# Designing a minibinder against a Solanum CXE carboxylesterase

A phenylalanine on a β-strand formed the centre of the binding site on this target, a CXE carboxylesterase from Solanum. Several side chains of the starting design, a 63-residue minibinder, gathered around its ring. All structures and binding effects described here were computed, and none was measured.

Target sequence: MDLTNPESSQVIYDVPIFFKVYKNGLIERYRKHDFAPPSNNSVTGVRSKDIVIVPENNVTVRLYLPKITQNDQKFPLLVYFHGGGFVIESAFSTYYDSYLHSVAAETNVIAVSIEYRLAPEHKIPACYDDSWAVMKWVSQGSEPWLKSYADFSRVFLSGK

Starting binder sequence: MILHFFDNGYLIVERQDGDDVKTVKIIDYKDATDVNAAVSSDGKSVLVIYKKDGKLKSTEYEL

Modelled complex:
């Protein structure tokens, strides 16, 4: 945090355990995250990649594809909404990345993790609009991993 | 609409139609941790992901 500017150092709103708002509009979240990039894990065979769904709002998903062991294999599809009350957390954190990697690896599902926009920068219902945009995109089924390997009769929605 | 919650180690799944709420599944997860339920988009099934004996597992239930 750069606090050398007196106006930037003034906290005008403090939401304990979630974030502070500074006079200059800066939002500092109390919980800091280590972030993980998408990966191709040779031990588990799980591959992940990021896709921008709504470019103007940078609404992004991380897809997790389990190891392919058969030519005609199809997996159930899990659409996952990370926790944090719409104000904190990230789909790209090491916590959620590790969890969904393990889910894909150990339960053989394709996971779609949504990086939805957070309050207070983006008032609710922005996060719901982003979630709907992703659901519409999923239903199109045109993404190559989804097209090839998703069982669209078994789509599950999970939130924390 | 399908609702789910935990009560005393059980996963409770309910169907809500307006003001009517009916329990449609009760599942014992006392031997598991990190239990997360995901409802199918058509509302006809639920996928439960949980940890037991250090391993992640999943089970699908028809509602």
């Amino acid at each position: 945090m750069d606090l050398t500017n007196p106006e930037s150092s003034q906290v005008i709103y403090d939401v304990p355990i979630f974030f502070k708002v500074y006079k200059n509009g800066l939002i500092e979240r109390y919980r800091k995250h280590d972030f993980a990039p998408p990966s191709n894990n040779s031990v588990t065979g799980v591959r992940s990649k990021d896709i921008v769904i709504v470019p103007e709002n940078n609404v992004t998903v991380r897809l997790y594809l389990p190891k392919i062991t058969q030519n005609d294999q199809k997996f159930p599809l899990l659409v996952y909404f990370h926790g944090g009350g719409f104000v904190i957390e990230s789909a790209f954190s090491t916590y959620y990345d590790s969890y969904l990697h393990s889910v894909a690896a150990e339960t053989n599902v394709i996971a779609v993790s949504i990086e939805y926009r957070l309050a207070p920068e983006h008032k609710i219902p922005a996060c719901y609009d982003d979630s709907w945009a992703v659901m519409k995109w999923v239903s199109q089924g045109s993404e190559p991993w989804l097209k090839s390997y998703a069982d669209f009769s078994r789509v599950f929605l999970s939130g924390k | 609409m399908i609702l789910h919650f935990f009560d005393n180690g059980y996963l409770i799944v309910e169907r809500q139609d307006g003001d009517d709420v009916k329990t449609v599944k009760i599942i014992d997860y006392k031997d598991a941790t990190d239990v997360n339920a995901a409802v199918s988009s058509d509302g006809k099934s639920v996928l439960v992901i949980y940890k037991k004996d250090g391993k992640l597992k999943s089970t699908e239930y028809e509602l």

That phenylalanine, target F156, met binder A38, S40, L47 and E60, the last of which also formed a salt bridge with target R154. Binder V39 and S41 made backbone hydrogen bonds to target L157 and V155. Along a neighbouring target helix, binder N36 hydrogen-bonded to Y99, while binder I49, L56 and S58 lay against the stretch from S102 to T107.

Each variant was built on the best design so far, called the reference, and compared with it. Substitutions always refer to the binder.

## 1. A37G+L56I+K57M+E60S

A37G+L56I+K57M+E60S was expected to weaken binding greatly. The variant could not be placed reliably on the target, so only the old contacts offered clues. Binder L56 had rested on target S102, V103 and E106, and binder E60 had paired with target R154, whereas A37 and K57 sat at the binder's fringe. Losing the salt bridge or loosening strand 4 with glycine may have hurt, but neither was isolated.

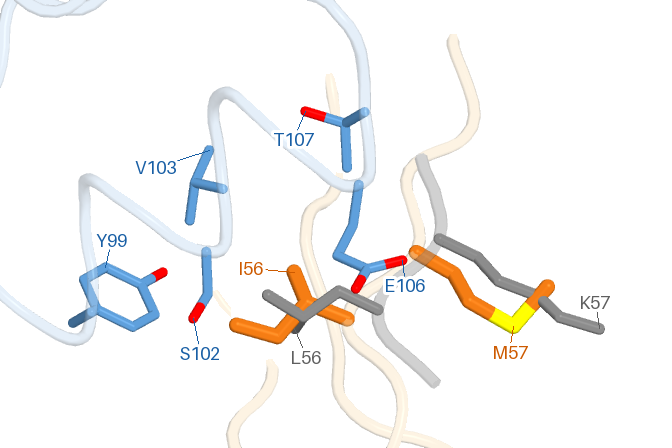
L56I and K57M beside target Y99, S102, V103, E106 and T107, with old side chains in gray, new ones in orange and target residues in blue. The close-ups each come from a single predicted structure, whose polar contacts are dashed; the text goes by what most predictions agree on, which may be fewer bonds.

## 2. V39T+S45D+L47A+L56I

With V39T+S45D+L47A+L56I, predicted binding fell far below that of the reference. Binder T39 kept the backbone bond to target L157, D45 and A47 both met target F156, and I56 additionally reached target Y99. The contacts thus gave no clear explanation, although alanine would presumably cover less of the F156 ring than leucine. The starting design remained the reference.

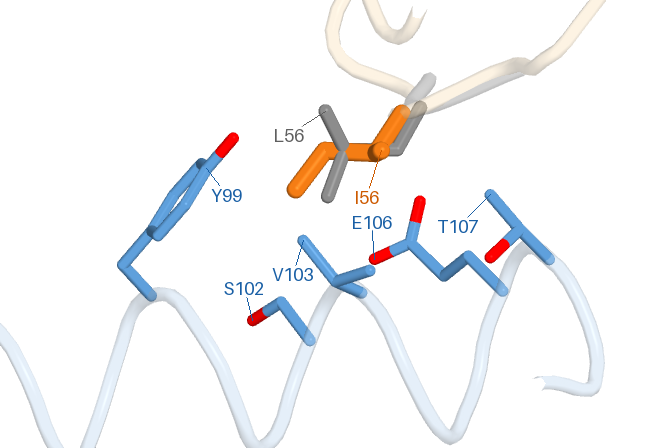
L56I with target Y99, S102, V103, E106 and T107.

## 3. L56Y

Compared with the reference, the binder carrying L56Y showed a gain in predicted affinity. Like leucine, this strand 6 tyrosine lay against target S102, V103 and E106 and made a backbone hydrogen bond to E106, but it also extended to target Y99. Its broad ring probably covered the helix more fully. L56Y was carried forward.

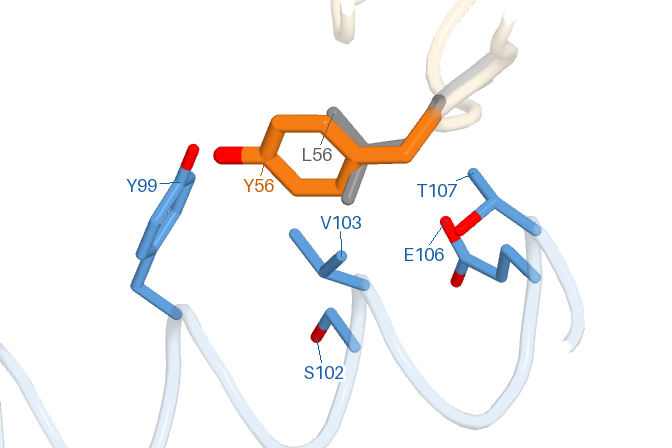
L56Y against the target helix bearing Y99, S102, V103 and E106.

## 4. I49A+Y56L+K57E+E60V

The computed effect of I49A+Y56L+K57E+E60V was a large reduction in binding, and no dependable bound arrangement emerged. In the reference, binder I49 had contacted target L78 and V103, Y56 had covered the target helix, and E60 had paired with target R154. Shrinking two of these side chains and removing the charge of the third plausibly undermined several parts of the interface at once.

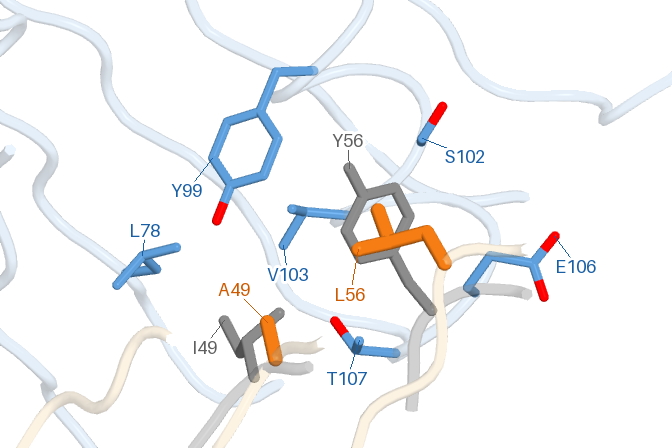
Y56L and I49A near target L78, Y99, V103 and E106.

## 5. A38L+S45P+Y56E+K57N

The A38L+S45P+Y56E+K57N variant was modelled to bind far less favorably than the reference, and its position on the target was uncertain. Leucine may have crowded the place of binder A38 beside target F156 and S158, and proline may have distorted strand 5. Glutamate would also have replaced an aromatic ring with a negative charge near target E106. These possibilities could not be separated.

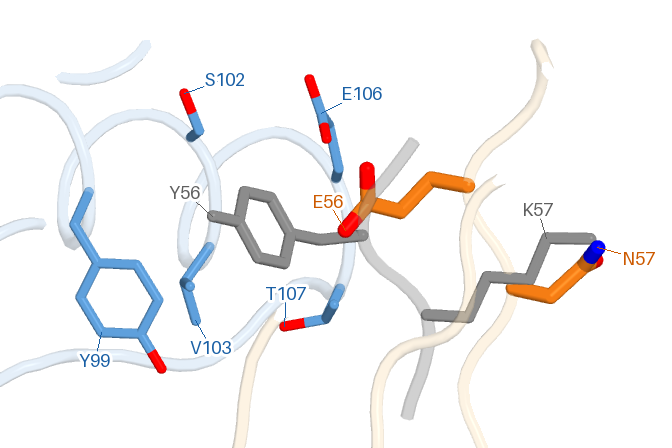
Y56E and K57N, superimposed on the earlier design's pose, near target Y99, V103, E106 and T107.

## 6. Y56W

For predicted binding, Y56W was about neutral. Tryptophan met the same target helix residues as tyrosine and kept the backbone bond to E106, while binder N36 switched its hydrogen bond from target Y99 to S158. Either aromatic side chain apparently suited this surface, with no reward for the larger one. Tyrosine stayed.

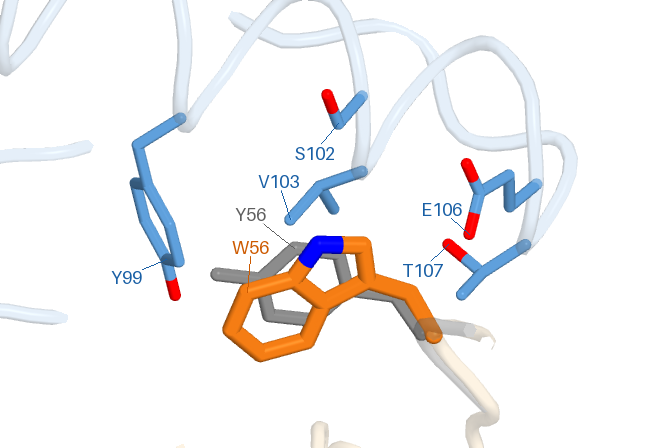
Y56W beside target Y99, S102, V103 and E106.

## 7. A38V

A38V was expected to weaken binding severely. Alanine, on strand 4, had sat against target F156 and S158, and valine touched target L78 and L157 as well. Extra contacts can signal crowding: the branched side chain probably needed more room than was available where the binder and target strands paired.

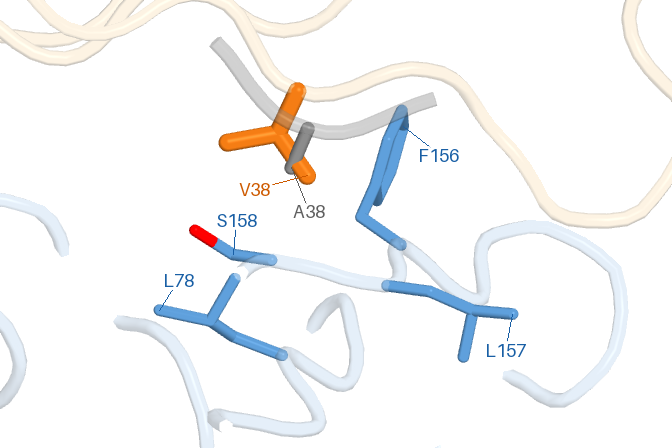
A38V among target L78, F156, L157 and S158.

## 8. S41V

With S41V, the design ranked below the reference in predicted binding. This loop residue kept its backbone bond and packing with target V155, and valine added contact with target L157. Elsewhere, binder D34 gained a salt bridge to target K160. These apparently helpful changes did not explain the loss, and serine remained in the reference.

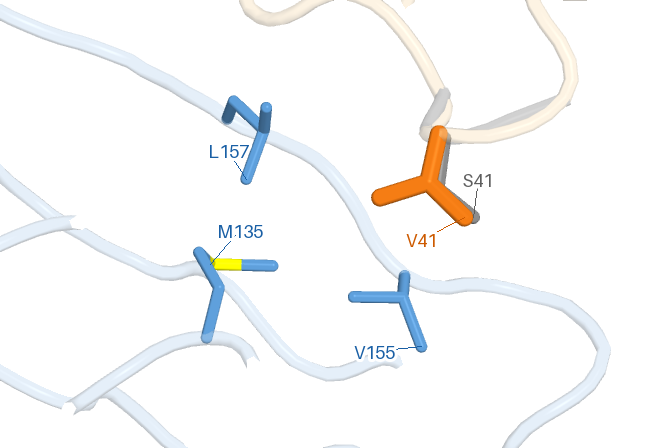
S41V near target M135, V155 and L157.

## 9. Q16K+N36E+S41P+S58A

The binder carrying Q16K+N36E+S41P+S58A showed essentially no change in computed affinity. Binder E36 lay against target Y80 and Y99, hydrogen-bonding to Y80 where asparagine had bonded to Y99. Binder P41, lacking an amide hydrogen, lost the backbone bond to target V155. A58 still met target T107, and position 16 stayed clear of the interface. Gains and losses may have cancelled, and the set was not adopted.

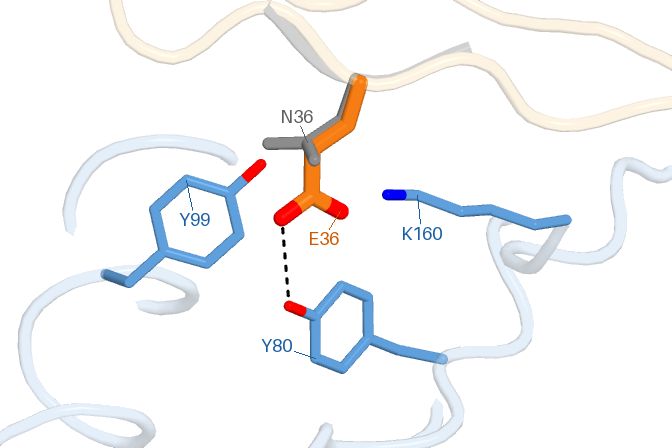
N36E with target Y80, Y99 and K160.

## 10. V39I

V39I left modelled binding comparable to that of the reference. Both residues made the same backbone hydrogen bond from strand 4 to target L157. The interaction ran through the main chain, which probably explained why exchanging two strand-favoring side chains mattered little. Valine was retained.

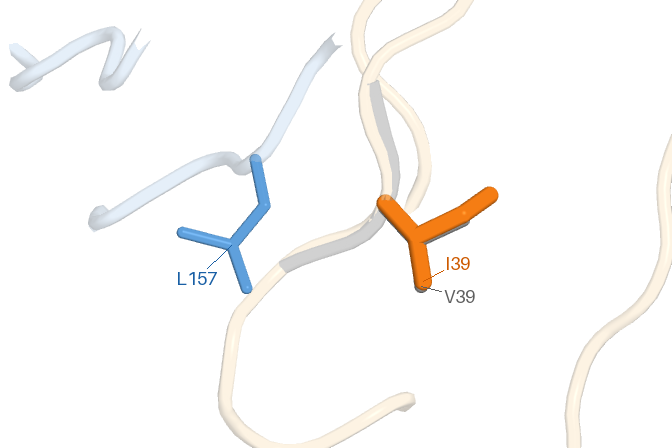
V39I alongside target L157.

## 11. E60M

In the modelled complex, the E60M variant bound much less favorably than the reference. Methionine preserved the contact between strand 6 and target F156 but lost the salt bridge to target R154. A new bridge between binder D34 and target K160 did not compensate. This single substitution suggested that the charge at binder position 60 mattered beyond its packing.

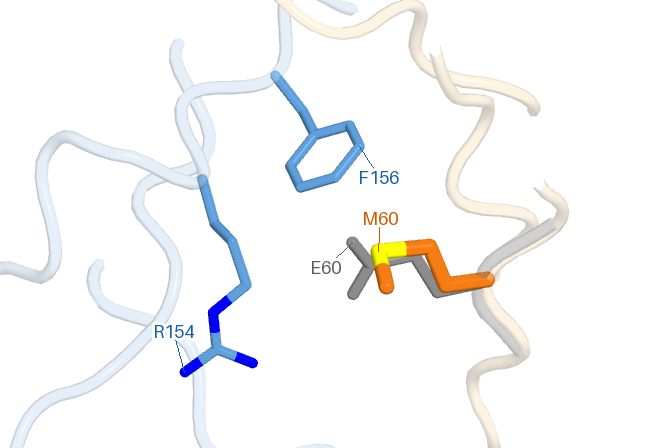
E60M next to target R154 and F156.

## 12. S40G+L47D+K55F+S58L

S40G+L47D+K55F+S58L was strongly detrimental to predicted binding. Binder G40 only grazed target F156, D47 put a charge against that ring in place of leucine, and binder A38 and E60 lost their packing on it. Along the helix, binder F55 settled against target E106 and L58 kept contact with target T107. Disrupted packing around F156 was a likely cause, though no one substitution could be blamed.

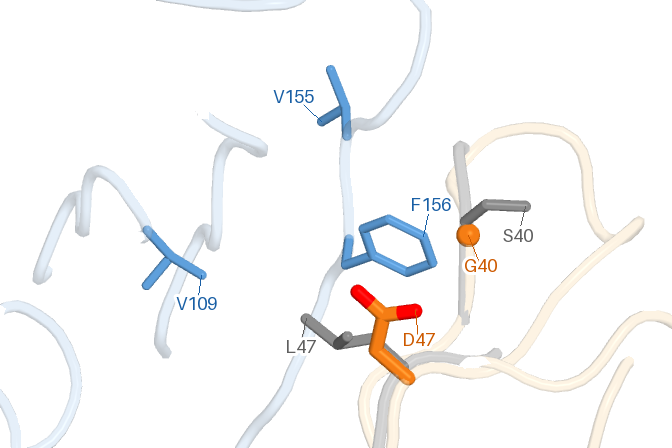
S40G and L47D near target V109, V155 and F156.

## 13. S41V+S45E+S58N+E60W

S41V+S45E+S58N+E60W was expected to weaken binding. Binder W60 spread over target P76, R154 and F156 but gave up the salt bridge, which binder E45 now made with R154. N58 added a hydrogen bond to the backbone of target T107, and V41 again reached target L157. The replacement bridge might explain why the loss was milder than with E60M, but it was not tested alone.

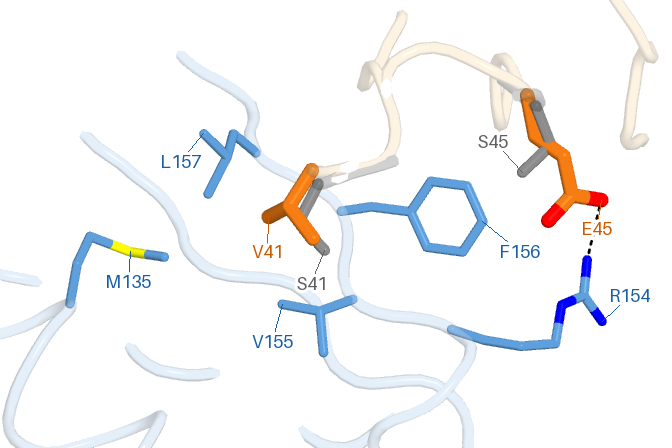
S41V and S45E with target M135, R154, V155, F156 and L157.

## 14. K55V

With K55V, the design ranked alongside the reference in predicted binding. Lysine and valine alike only brushed target E106 from strand 6. Although lysine can pair with glutamate, it had formed no steady salt bridge here, so there was probably little to lose. The substitution was not kept.

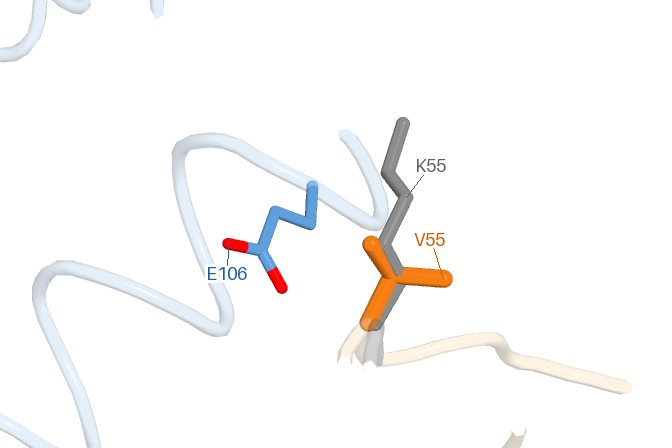
K55V near target E106.

## 15. N36E+A37Q+L47D+Y56R

The binder carrying N36E+A37Q+L47D+Y56R showed a large loss of computed affinity, and no trustworthy placement was found for it. Binder L47 had lain against target F156, and Y56 against a patch including target Y99 and V103. Burying charges at those largely nonpolar spots would probably be costly. N36E had been tolerated in variant 9, making it a less likely cause, while the effect of A37Q was unknown.

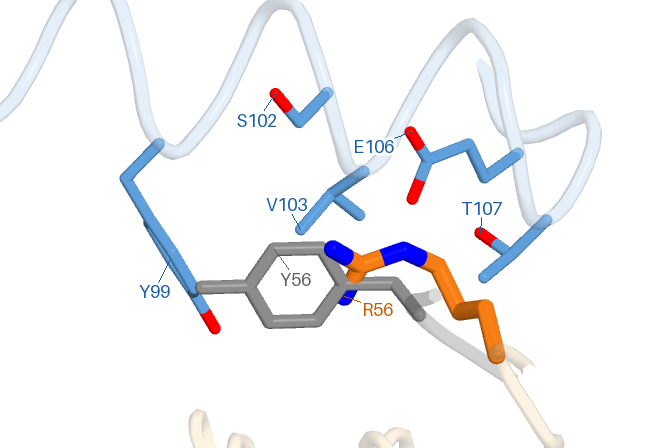
Y56R, superimposed on the earlier design's pose, beside target Y99, S102, V103 and E106.

## 16. I49A

The effect of I49A was a steep drop in predicted binding. Isoleucine had reached from strand 5 to target L78 and V103, whereas alanine lost both and merely skimmed target Y99. The larger side chain probably filled a hydrophobic space between the target's sheet and helix that a methyl group left empty.

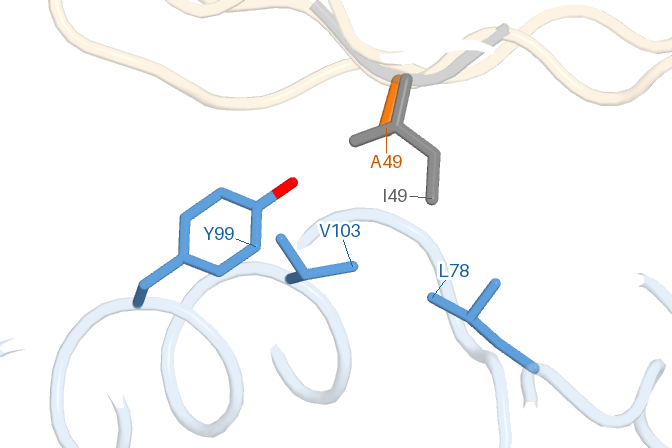
I49A facing target L78, Y99 and V103.

## 17. D34T

The D34T variant was modelled to bind far less favorably than the reference. This loop aspartate had only glancing contact with target Y99, and threonine had no persistent contact, so the interface did not account for the size of the loss. Aspartate may have shaped the binder loop, but that remained conjecture.

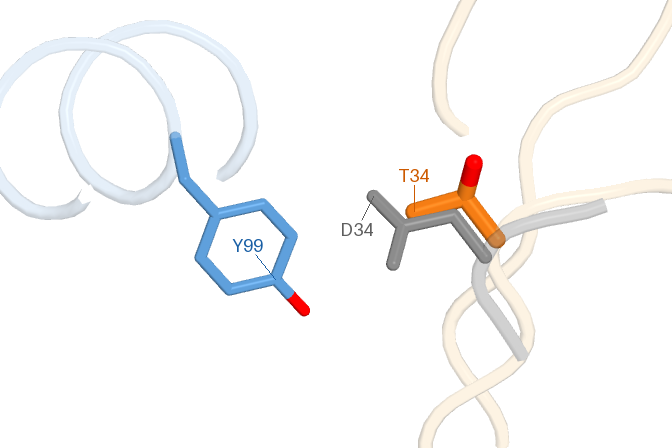
D34T near target Y99.

## 18. H4T+N36E+S41V+L47M

For predicted binding, H4T+N36E+S41V+L47M was beneficial. Binder E36 exchanged asparagine's hydrogen bond to target Y99 for bonds to target Y80 and S158 and a salt bridge with K160. Binder M47 kept target F156 and extended to P76 and V109, as suits a long, flexible, nonpolar side chain. V41 added target L157, and position 4 remained outside the interface.

E36 and M47 were plausible contributors, but neither was isolated, and S41V alone had been unfavorable. All four substitutions were carried forward together.

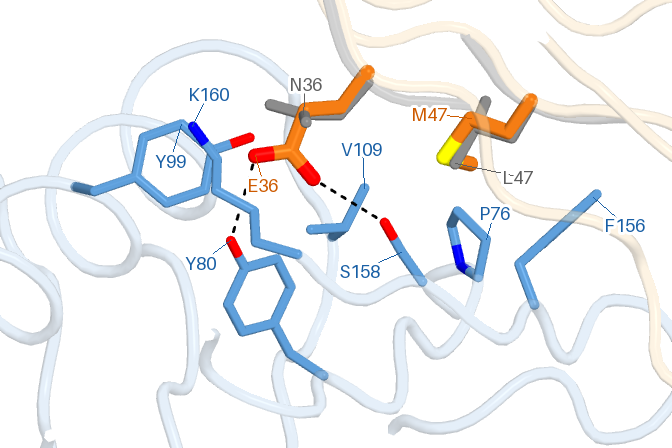
N36E and L47M with target P76, Y80, Y99, V109, F156, S158 and K160.

## 19. Y29M

Y29M was expected to leave binding about as it was. Neither side chain at this binder loop position made lasting contact with the target, consistent with the lack of effect. Tyrosine was retained.

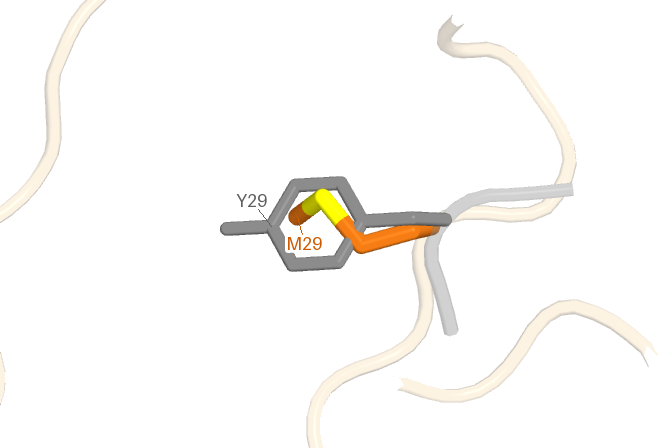
Y29M, with no target residue near enough to be drawn.

## The final design

The best design overall was variant 18, which differed from the start by H4T+N36E+S41V+L47M+L56Y. It was predicted to bind better than the starting design, and its interface was modelled with confidence.

Final binder sequence: MILTFFDNGYLIVERQDGDDVKTVKIIDYKDATDVEAAVSVDGKSVMVIYKKDGKYKSTEYEL

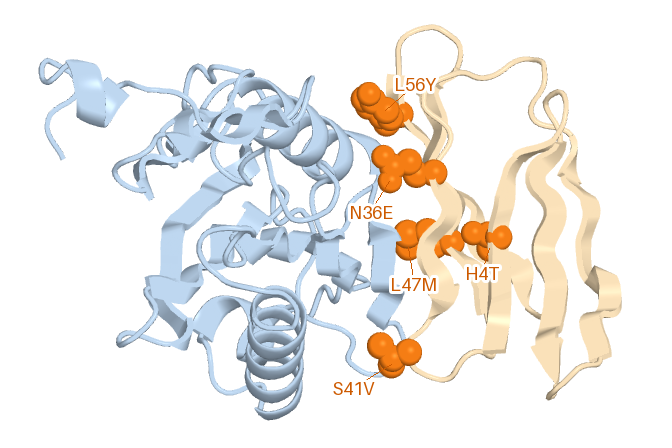
The whole final complex, with the target in pale blue, the binder in pale orange and side chains that differ from the start as orange spheres.

## What this target wants from a binder

The predictions favored a binder that paired its backbone with target L157 and V155, through positions 39 and 41, and fitted closely around target F156. That meant a small alanine at binder position 38 and a sizeable nonpolar residue, leucine or methionine, at 47. Toward the helix, they favored isoleucine at 49 against target L78 and V103, and tyrosine or tryptophan at 56 reaching target Y99.

Acidic binder residues complemented the basic ones at either end of the target strand. Glutamate at 60, opposite target R154, had direct support, while glutamate at 36, near target Y80, S158 and K160, was supported only in combination. Aspartate at 34 was also preferred to threonine, for unclear reasons. Binder positions 29, 39 and 55 tolerated the single substitutions tried.

The predictions argued against enlarging binder position 38, shrinking 49 or removing the charge at 60. Less directly, they also disfavored charged side chains at 47 and 56, which appeared only in combinations that fared far worse.